# Substitutions in an antibody Fv modelled against a muconolactone isomerase domain protein

The starting design was an antibody Fv whose heavy-chain and light-chain loops lay across two helices and an adjoining strand-and-loop surface of a muconolactone isomerase domain-containing protein from Chloroflexota. All structures and effects on binding described here were computed, not measured.

Target: MLFYIKGELREQESLPVEKWLGMVASTWQLIKQLENNGKVLAGGAMIGQRAGCVIVDVDSNEELSDLLTRLPVAGYMNWEVVPLIPADTALESAKWALQQLSLAGTR

Starting design: VH: QVQLVQSGAEVKKPGASVKVSCKASGYTFTDYAIHWVRQAPGQGLEWMGNIDAGMGFTNYAEKFKNRVTMTRDTSISTAYMELSRLRSDDTAVYYCARQDGDIGLDYWGQGTLVTVSS VL: DIVMTQSPLSLPVTPGEPASISCRSSQNLLRSNGRNALEWYLQKPGQSPQLLIYKVSNRASGVPDRFSGSGSGTDFTLKISRVEAEDVGVYYCFQSLGRFRTFGQGTKVEIK

A model of the two together, with the target as the first chain:
């Protein structure tokens, strides 16, 4: 199951810089390991923001929830979670929709 | 010295389960993934799955997804592979191997022979 | 599932001669970072497998420079410039793209 995930530090969070940087480093180390194992397909730190995003491939909503909860930064982040379909599926859906319009345009 | 030491050979009857251990030493266990690979007599290598030692997330090959469980105990730097509902074609040597980032399976255990016979 | 197909499956060689093993994947192995997720392993008789080549062309630690890997996308090659007696064994290509992994069937290299 594919998801886009963005995590952004909550606007009102006030953290000592050393503690925040430590949690960020630990989080990216874990994300790198997940990338090596294919659970994270791509991602990075968002330039100029205290935020990051990843595309993940997980077995279930429960696995996704567990993954996000166990990240060191989890307690300080607002999460955006967007389910995705593969590009091939999106393409076939678009082809089907075009065909329906064509059929509707014929007698 | 990076080393993976596996548990000893086992003989099982069809329908039983087997749990093979893989004890890691010489590195920070939780920074790496452990893969399990088997080899039936006279056959090639077959990937079964992996586990991230840090967070414990797994990926299982479809063939084994409903019969295999991979776990680890970080307090003793040990990974485990349990295969249930054994049948005679599960007779194989089972290897554990460490994944080093995007490099690959750089260190392998000595293998564990599991024999399934009636 | 990504199928890895090796050719030949058996390769009798004369020491001192070159050898070449092909590996073809059913899907492009290019990761989003521009690297191909392709490795080669050697299993010598009676031993555990050992990593030989990673990321198509990088030799693992301790691997002699007579081994080289090449290719991209779906077609990959392992070459041994001058085969030595210690090079006998079964060679496997391996894809590490995404969550799931697949070995090729293996190529048995043996002395004529």
């Amino acid at each position: 199951m594919l998801f886009y995930i963005k995590g952004e530090l909550r606007e009102q969070e006030s953290l000592p810089v050393e503690k925040w940087l430590g949690m960020v480093a630990s989080t990216w180390q874990l994300i790198k390991q997940l990338e090596n194992n294919g659970k994270v397909l791509a991602g990075g730190a968002m330039i100029g923001q205290r935020a990051g995003c990843v595309i993940v491939d997980v077995d279930s909503n429960e696995e996704l929830s567990d993954l996000l909860t166990r990240l060191p930064v989890a307690g300080y982040m607002n999460w955006e979670v967007v389910p995705l379909i593969p590009a091939d599926t999106a393409l076939e859906s678009a082809k089907w929709a075009l065909q329906q319009l064509s059929l509707a345009g014929t007698r | 010295q990076v080393q993976l030491v596996q548990s000893g050979a086992e003989v099982k009857k069809p329908g039983a389960s087997v749990k093979v251990s893989c004890k890691a030493s010489g590195y920070t266990f939780t920074d790496y993934a452990i893969h399990w690979v088997r080899q039936a007599p006279g056959q090639g290598l077959e990937w079964m799955g992996n586990i991230d030692a840090g967070m414990g997330f797994t990926n299982y090959a479809e063939k084994f997804k409903n019969r295999v469980t991979m776990t680890r105990d970080t307090s003793i730097s040990t990974a485990y592979m349990e295969l249930s509902r054994l049948r005679s074609d599960d007779t194989a040597v089972y290897y554990c191997a460490r994944q080093d980032g995007d490099i690959g399976l750089d260190y392998w255990g000595q293998g564990t022979l599991v024999t399934v016979s009636s | 599932d990504i199928v890895m197909t090796q050719s030949p499956l058996s390769l009798p060689v004369t020491p001192g001669e070159p050898a070449s093993i092909s590996c073809r994947s059913s899907q492009n192995l290019l990761r989003s970072n521009g690297r191909n997720a392709l490795e080669w392993y050697l299993q010598k008789p009676g031993q555990s497998p050992q990593l030989l080549i990673y990321k198509v062309s990088n030799r693992a630690s301790g691997v002699p420079d007579r081994f080289s890997g090449s290719g991209s996308g779906t077609d990959f090659t392992l070459k041994i410039s001058r085969v030595e007696a210690e090079d006998v064994g079964v060679y496997y290509c391996f894809q590490s793209l995404g969550r799931f992994r697949t070995f090729g069937q293996g190529t048995k290299v043996e002395i004529k």

Residues are numbered sequentially along each chain, not by an antibody scheme. Heavy-chain Met55 and Phe57, in CDR-H2, rested on the target's helices, while heavy-chain Asn59 hydrogen-bonded to target Asn37 and Lys39. Light-chain Arg99, in CDR-L3, reached target Asp57 and Asp59. Each step altered the baseline, the best design up to that point.

## Step 1: heavy-chain M55Q and light-chain R99H

Heavy-chain Met55 packed against target Leu30, Leu34 and Arg70, and light-chain Arg99 formed salt bridges with target Asp57 and Asp59. With M55Q and R99H, predicted affinity fell sharply, and the complex could not be modelled reliably. Histidine is shorter than arginine and mostly uncharged, and glutamine is more polar than methionine, so either could have contributed.

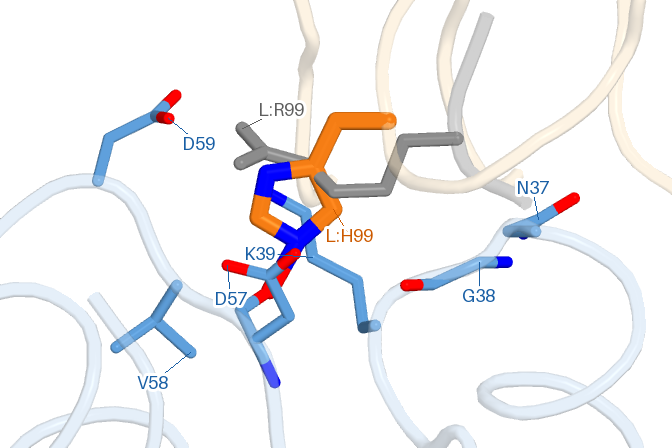
Light-chain R99H near target Asp57 and Asp59, with the old side chain gray, the new one orange and target residues blue. Dashes in these pictures mark polar contacts in a single prediction; the text goes by what most predictions agree on, which may be fewer bonds.

## Step 2: heavy-chain Y32F and N59L

Heavy-chain Tyr32 grazed target Gln33, while Asn59 hydrogen-bonded to target Lys39 and the Asn37 backbone. Together, Y32F and N59L were expected to reduce affinity. The phenylalanine remained peripheral, and the leucine packed on target Gly38 but could not reproduce the hydrogen bonds. Their loss was the likelier cause, although heavy-chain Asn50 picked up a bond to the target Asn37 backbone.

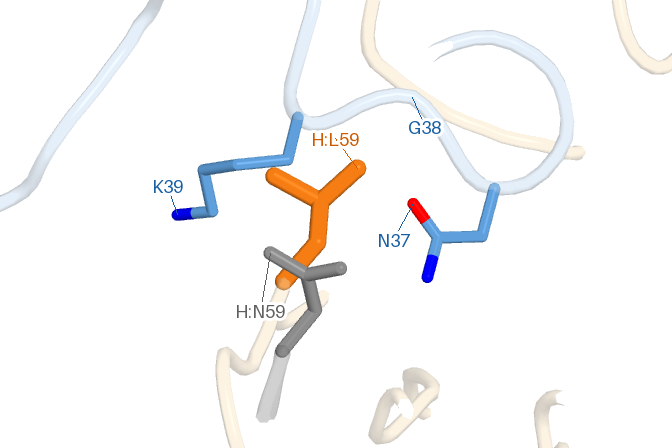
Heavy-chain N59L beside target Asn37, Gly38 and Lys39.

## Step 3: heavy-chain D31G and M55A

Heavy-chain Asp31 and Met55 made backbone hydrogen bonds to target Gln33 and Arg70, respectively, and the methionine also covered the target's leucines. D31G and M55A left predicted affinity essentially unchanged, and neither was kept. The bond to Gln33 disappeared, but the alanine preserved the one to Arg70. Heavy-chain Phe57 now packed on target Leu34, perhaps compensating for the missing methionine.

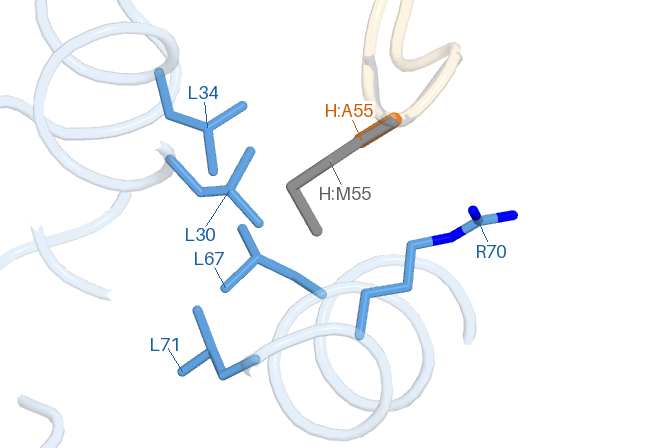
Heavy-chain M55A among target Leu30, Leu34 and Arg70.

## Step 4: light-chain S32G

Light-chain Ser32, in CDR-L1, brushed target Leu41 and Ala42. Predicted affinity held level after S32G, and the baseline stood. The glycine made no persistent contact, suggesting that the serine had contributed little in this design.

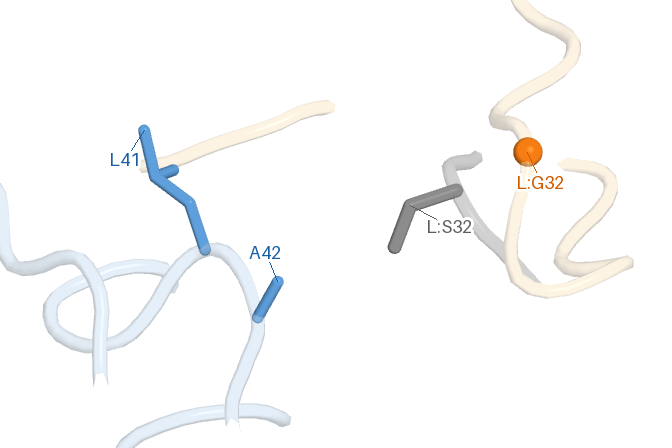
Light-chain S32G near target Leu41 and Ala42.

## Step 5: heavy-chain F57Y

Heavy-chain Phe57 lay against target Glu63, Asp66, Leu67 and Arg70. F57Y raised predicted affinity and gave a new baseline. The tyrosine packed on target Leu34, Glu63 and Leu67, and hydrogen-bonded to Asp66 and the Leu67 backbone. A ring bearing a hydroxyl probably suited this mixture of greasy and polar groups. Nearby, heavy-chain Asn50 and Asn59 gained bonds to target Asn37, while heavy-chain Asp31 and Met55 lost their backbone bonds.

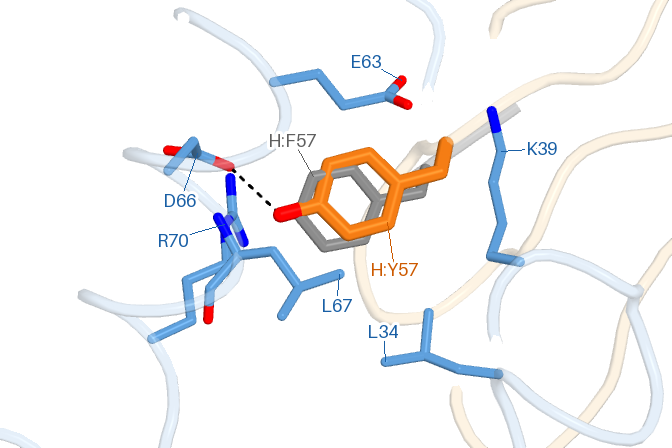
Heavy-chain F57Y beside target Leu34, Glu63, Asp66 and Leu67.

## Step 6: heavy-chain D100L and light-chain R35S

Neither heavy-chain Asp100, in CDR-H3, nor light-chain Arg35, in CDR-L1, touched the target consistently. The combination of D100L and R35S was expected to enhance affinity, and both were carried forward. The new residues also stayed clear of the target, so contacts did not explain the gain.

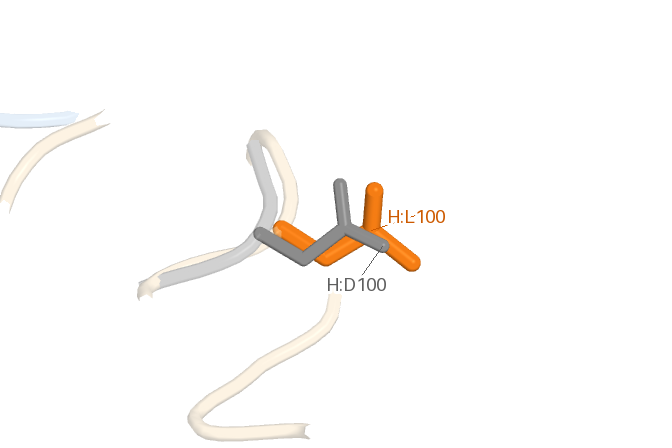
Heavy-chain D100L, with no target residue close enough to be drawn.

## Step 7: heavy-chain D102P and light-chain G98R

Heavy-chain Asp102 skimmed target Asn36, and light-chain Gly98 skimmed target Asn37 and Gly38. Predicted affinity fell with D102P and G98R. The proline remained marginal and the arginine packed on target Leu41, while light-chain Ser32 lost a hydrogen bond to that residue's backbone. Crowding by arginine or stiffening of CDR-H3 by proline may have been responsible.

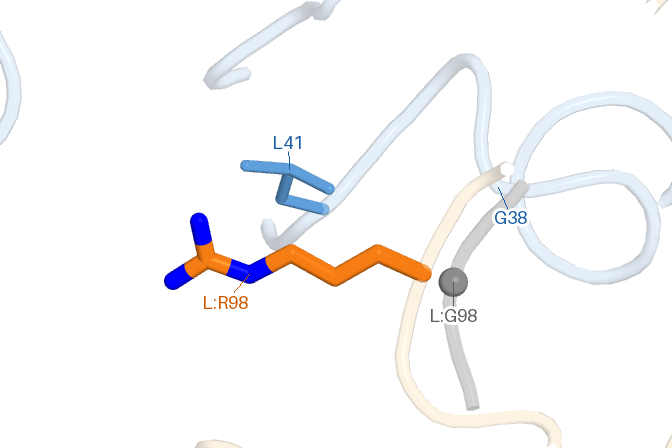
Light-chain G98R next to target Gly38 and Leu41.

## Step 8: heavy-chain G101Y and light-chain R99S

Heavy-chain Gly101 made glancing contact with target Asn36, and light-chain Arg99 still paired with the target's aspartates. G101Y with R99S brought a large fall in predicted affinity and left the binding mode uncertain. Serine could not replace the salt bridges, though the bulk of tyrosine might also have interfered.

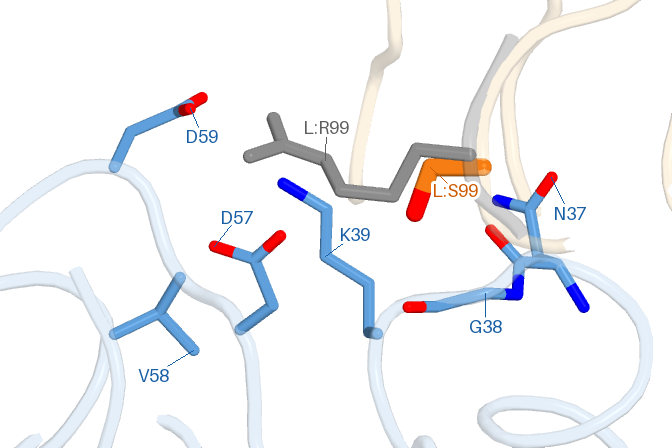
Light-chain R99S, overlaid on the baseline's pose, near target Asp57 and Asp59.

## Step 9: heavy-chain D52E and Y57D

Heavy-chain Asp52 lightly touched target Gln33 and Asn37, while Tyr57 packed and hydrogen-bonded against the helices. D52E and Y57D were expected to reduce affinity greatly, and no dependable complex emerged. Plausibly, the aspartate both gave up the ring's packing and was repelled by target Glu63 and Asp66. The effect of D52E could not be separated.

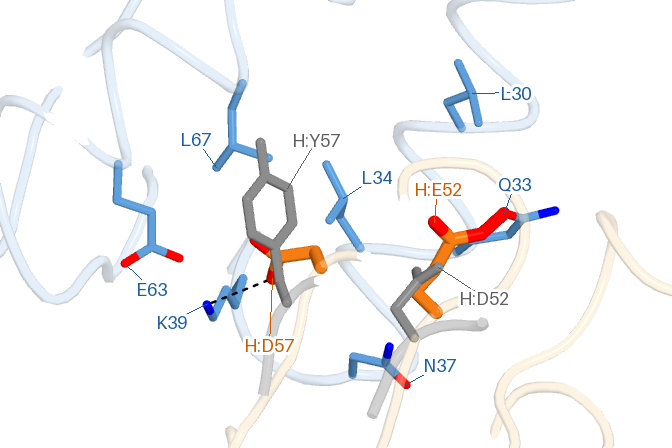
Heavy-chain Y57D and D52E among target Gln33, Asn37, Glu63 and Leu67.

## Step 10: heavy-chain Y57H and N59W

Heavy-chain Tyr57 bonded to target Asp66 and Leu67, and Asn59 to target Asn37. Under Y57H and N59W, predicted affinity dropped steeply, with no trustworthy placement of the Fv. A smaller ring at one site and a much larger side chain at the other may have disrupted neighbouring parts of the CDR-H2 interface.

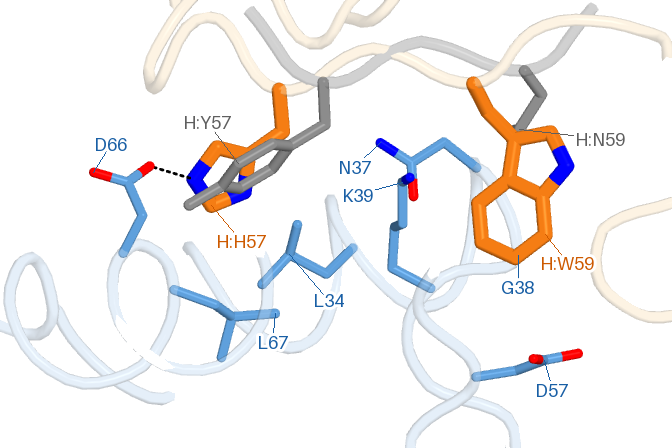
Heavy-chain Y57H and N59W near target Asn37, Lys39, Asp66 and Leu67.

## Step 11: heavy-chain Y57F

Y57F removed the hydroxyl from heavy-chain Tyr57, the hydrogen-bond partner of target Asp66 and the Leu67 backbone. Predicted affinity fell. The phenylalanine still packed on target Glu63, Asp66 and Leu67, but without those bonds or the Leu34 contact. This mirrored step 5 and again pointed to the hydroxyl.

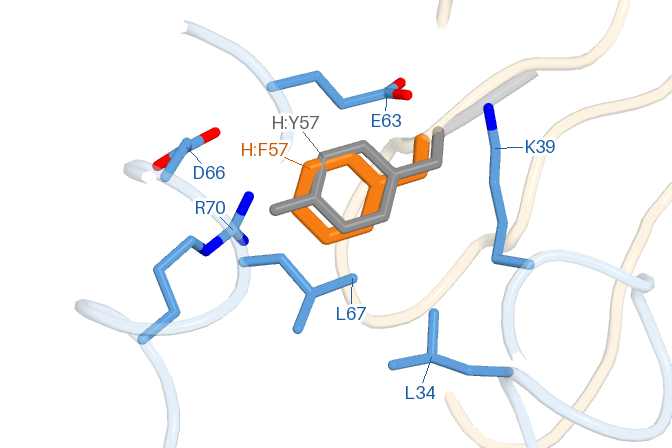
Heavy-chain Y57F beside target Glu63, Asp66 and Leu67.

## Step 12: heavy-chain A33I and light-chain N36T

Heavy-chain Ala33, in CDR-H1, and light-chain Asn36, in CDR-L1, both lacked stable target contacts. With A33I and N36T, predicted affinity rose, and the pair entered the baseline. The isoleucine packed against target Asn36 and Asn37, whereas the threonine made no lasting contact. Heavy-chain Tyr57 also gained packing and a hydrogen bond with target Arg70, and a backbone bond to target Gln33 shifted from heavy-chain Thr30 to Asp31. The isoleucine may have filled a gap, but it was not tested alone.

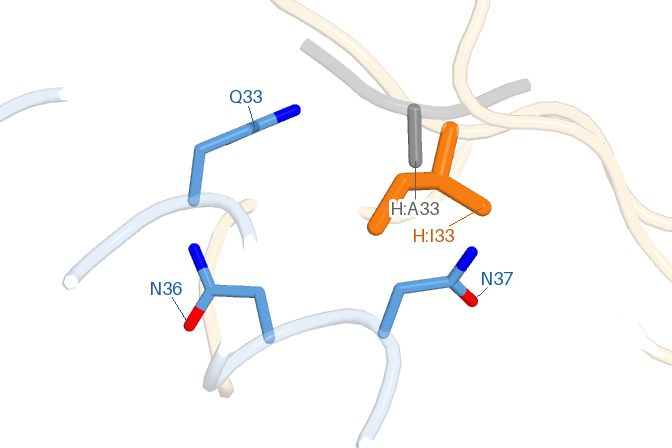
Heavy-chain A33I near target Gln33, Asn36 and Asn37.

## Step 13: light-chain R99L

Light-chain Arg99 packed on target Gly38 and bridged to Asp57 and Asp59, despite the like charge of nearby Lys39. R99L alone was expected to reduce affinity severely, and the model no longer settled on a credible complex. Leucine offers neither charge nor side-chain hydrogen bonds, which probably made it a poor partner for the aspartates.

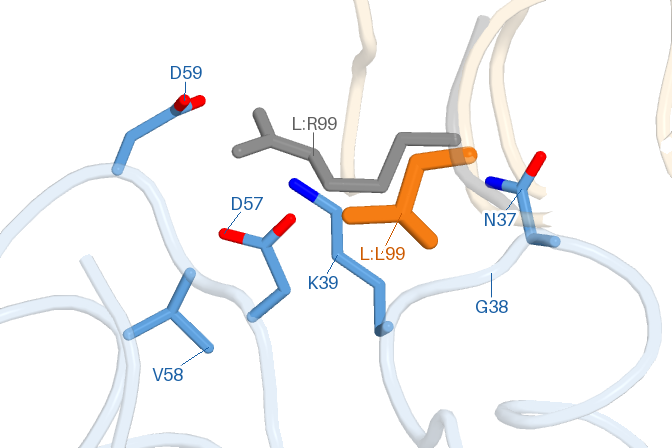
Light-chain R99L, overlaid on the baseline's pose, near target Lys39, Asp57 and Asp59.

## Step 14: heavy-chain G101S

Heavy-chain Gly101 sat at the fringe of target Asn36. G101S made no appreciable difference to predicted affinity and was not adopted. The serine touched Asn36 just as lightly, so a small side chain appeared to be tolerated without adding anything.

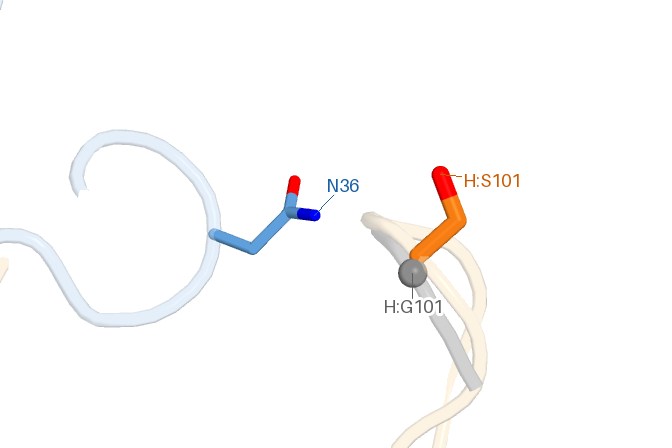
Heavy-chain G101S beside target Asn36.

## Step 15: heavy-chain Y57R and light-chain G98L

Heavy-chain Tyr57 now hydrogen-bonded to target Asp66, Leu67 and Arg70, while light-chain Gly98 grazed target Asn37, Gly38 and Leu41. A large loss of predicted affinity followed Y57R and G98L, and the Fv's position was unresolved. Despite the acidic residues nearby, arginine may have fitted poorly without a ring and close to target Lys39 and Arg70. The leucine could also have crowded the target's loop.

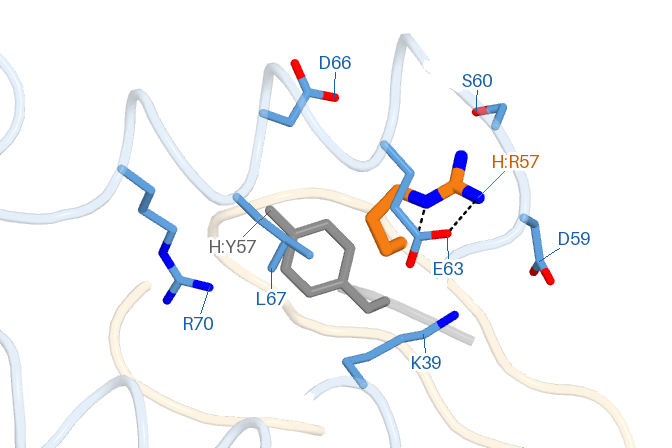
Heavy-chain Y57R among target Lys39, Glu63, Asp66 and Arg70.

## Step 16: light-chain R99Q

R99Q replaced light-chain Arg99, the salt-bridge partner of target Asp57 and Asp59, with a neutral amide. Predicted affinity declined, though less than with leucine. The glutamine packed on target Gly38 and hydrogen-bonded to the Gly38 and Asp57 backbones, while several contacts elsewhere were lost. A long polar side chain apparently preserved the complex but could not make up for the missing charge.

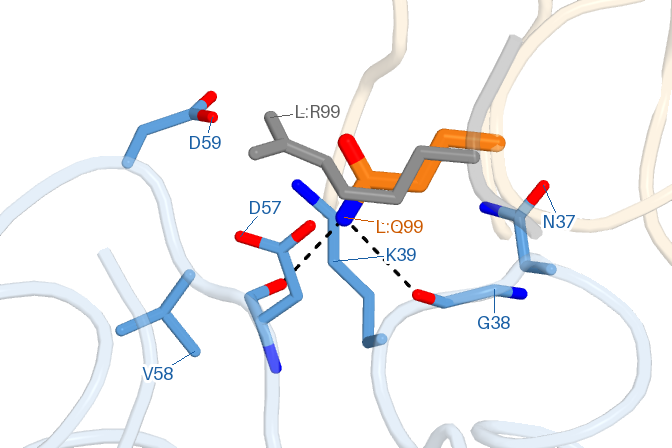
Light-chain R99Q near target Gly38, Asp57 and Asp59.

## Step 17: heavy-chain Y57H

Heavy-chain Tyr57 spanned target Leu34, Glu63, Asp66, Leu67 and Arg70. On its own, Y57H was expected to reduce affinity. The histidine kept the Asp66 bond and Leu67 packing but lost the rest, probably through its shorter reach. The milder outcome suggested that N59W had added to the loss in step 10, although the baselines differed.

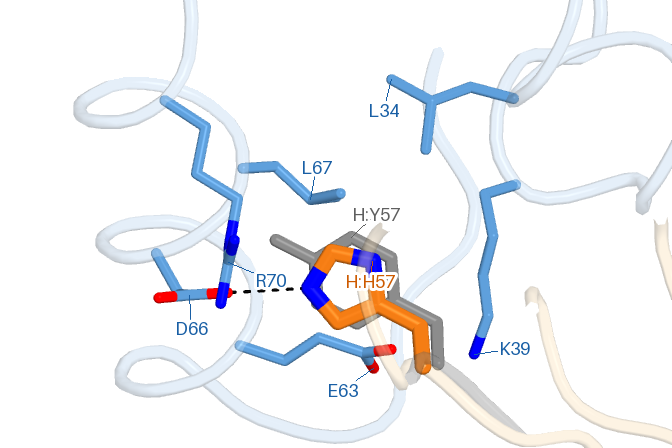
Heavy-chain Y57H beside target Asp66, Leu67 and Arg70.

## The final design

The best design was that of step 12, carrying heavy-chain A33I, F57Y and D100L and light-chain R35S and N36T. Its predicted affinity was far above that of the starting design, and its interface was modelled with confidence.

Final design: VH: QVQLVQSGAEVKKPGASVKVSCKASGYTFTDYIIHWVRQAPGQGLEWMGNIDAGMGYTNYAEKFKNRVTMTRDTSISTAYMELSRLRSDDTAVYYCARQLGDIGLDYWGQGTLVTVSS VL: DIVMTQSPLSLPVTPGEPASISCRSSQNLLRSNGSTALEWYLQKPGQSPQLLIYKVSNRASGVPDRFSGSGSGTDFTLKISRVEAEDVGVYYCFQSLGRFRTFGQGTKVEIK

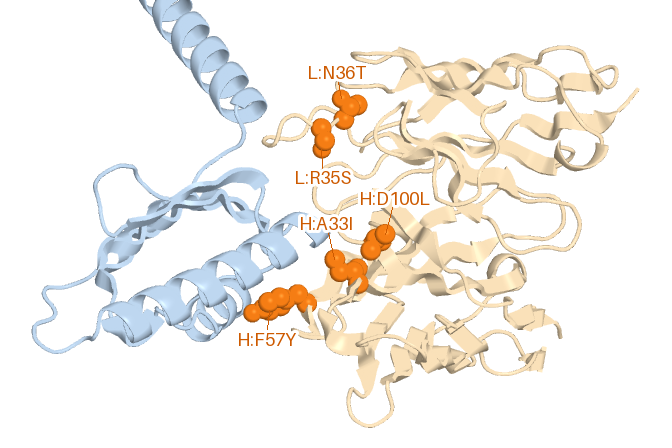
The final complex, with the target pale blue, the Fv pale orange and the substituted side chains as orange spheres.

## What the predictions favored

Two positions stood out in the predicted interface. At heavy-chain position 57, the target's helical patch around Leu34, Asp66, Leu67 and Arg70 favored tyrosine, which combined aromatic packing with hydrogen bonding. At light-chain position 99, target Asp57 and Asp59 favored the long, positive side chain of arginine.

Between these sites, target Asn36 to Lys39 appeared to suit a compact hydrogen-bonding residue, asparagine, at heavy-chain position 59 and the packing of isoleucine at heavy-chain position 33, though both inferences came from paired substitutions. Heavy-chain D100L and light-chain R35S were favored together for reasons the contacts did not reveal. Heavy-chain positions 31, 55 and 101 and light-chain position 32 tolerated small residues.

The predictions argued against neutral replacements for light-chain Arg99, especially leucine, and against shortening heavy-chain Tyr57 or removing its hydroxyl. More tentatively, they disfavored charged residues at heavy-chain position 57, hydrophobic ones at heavy-chain position 59, and bulky ones at light-chain position 98.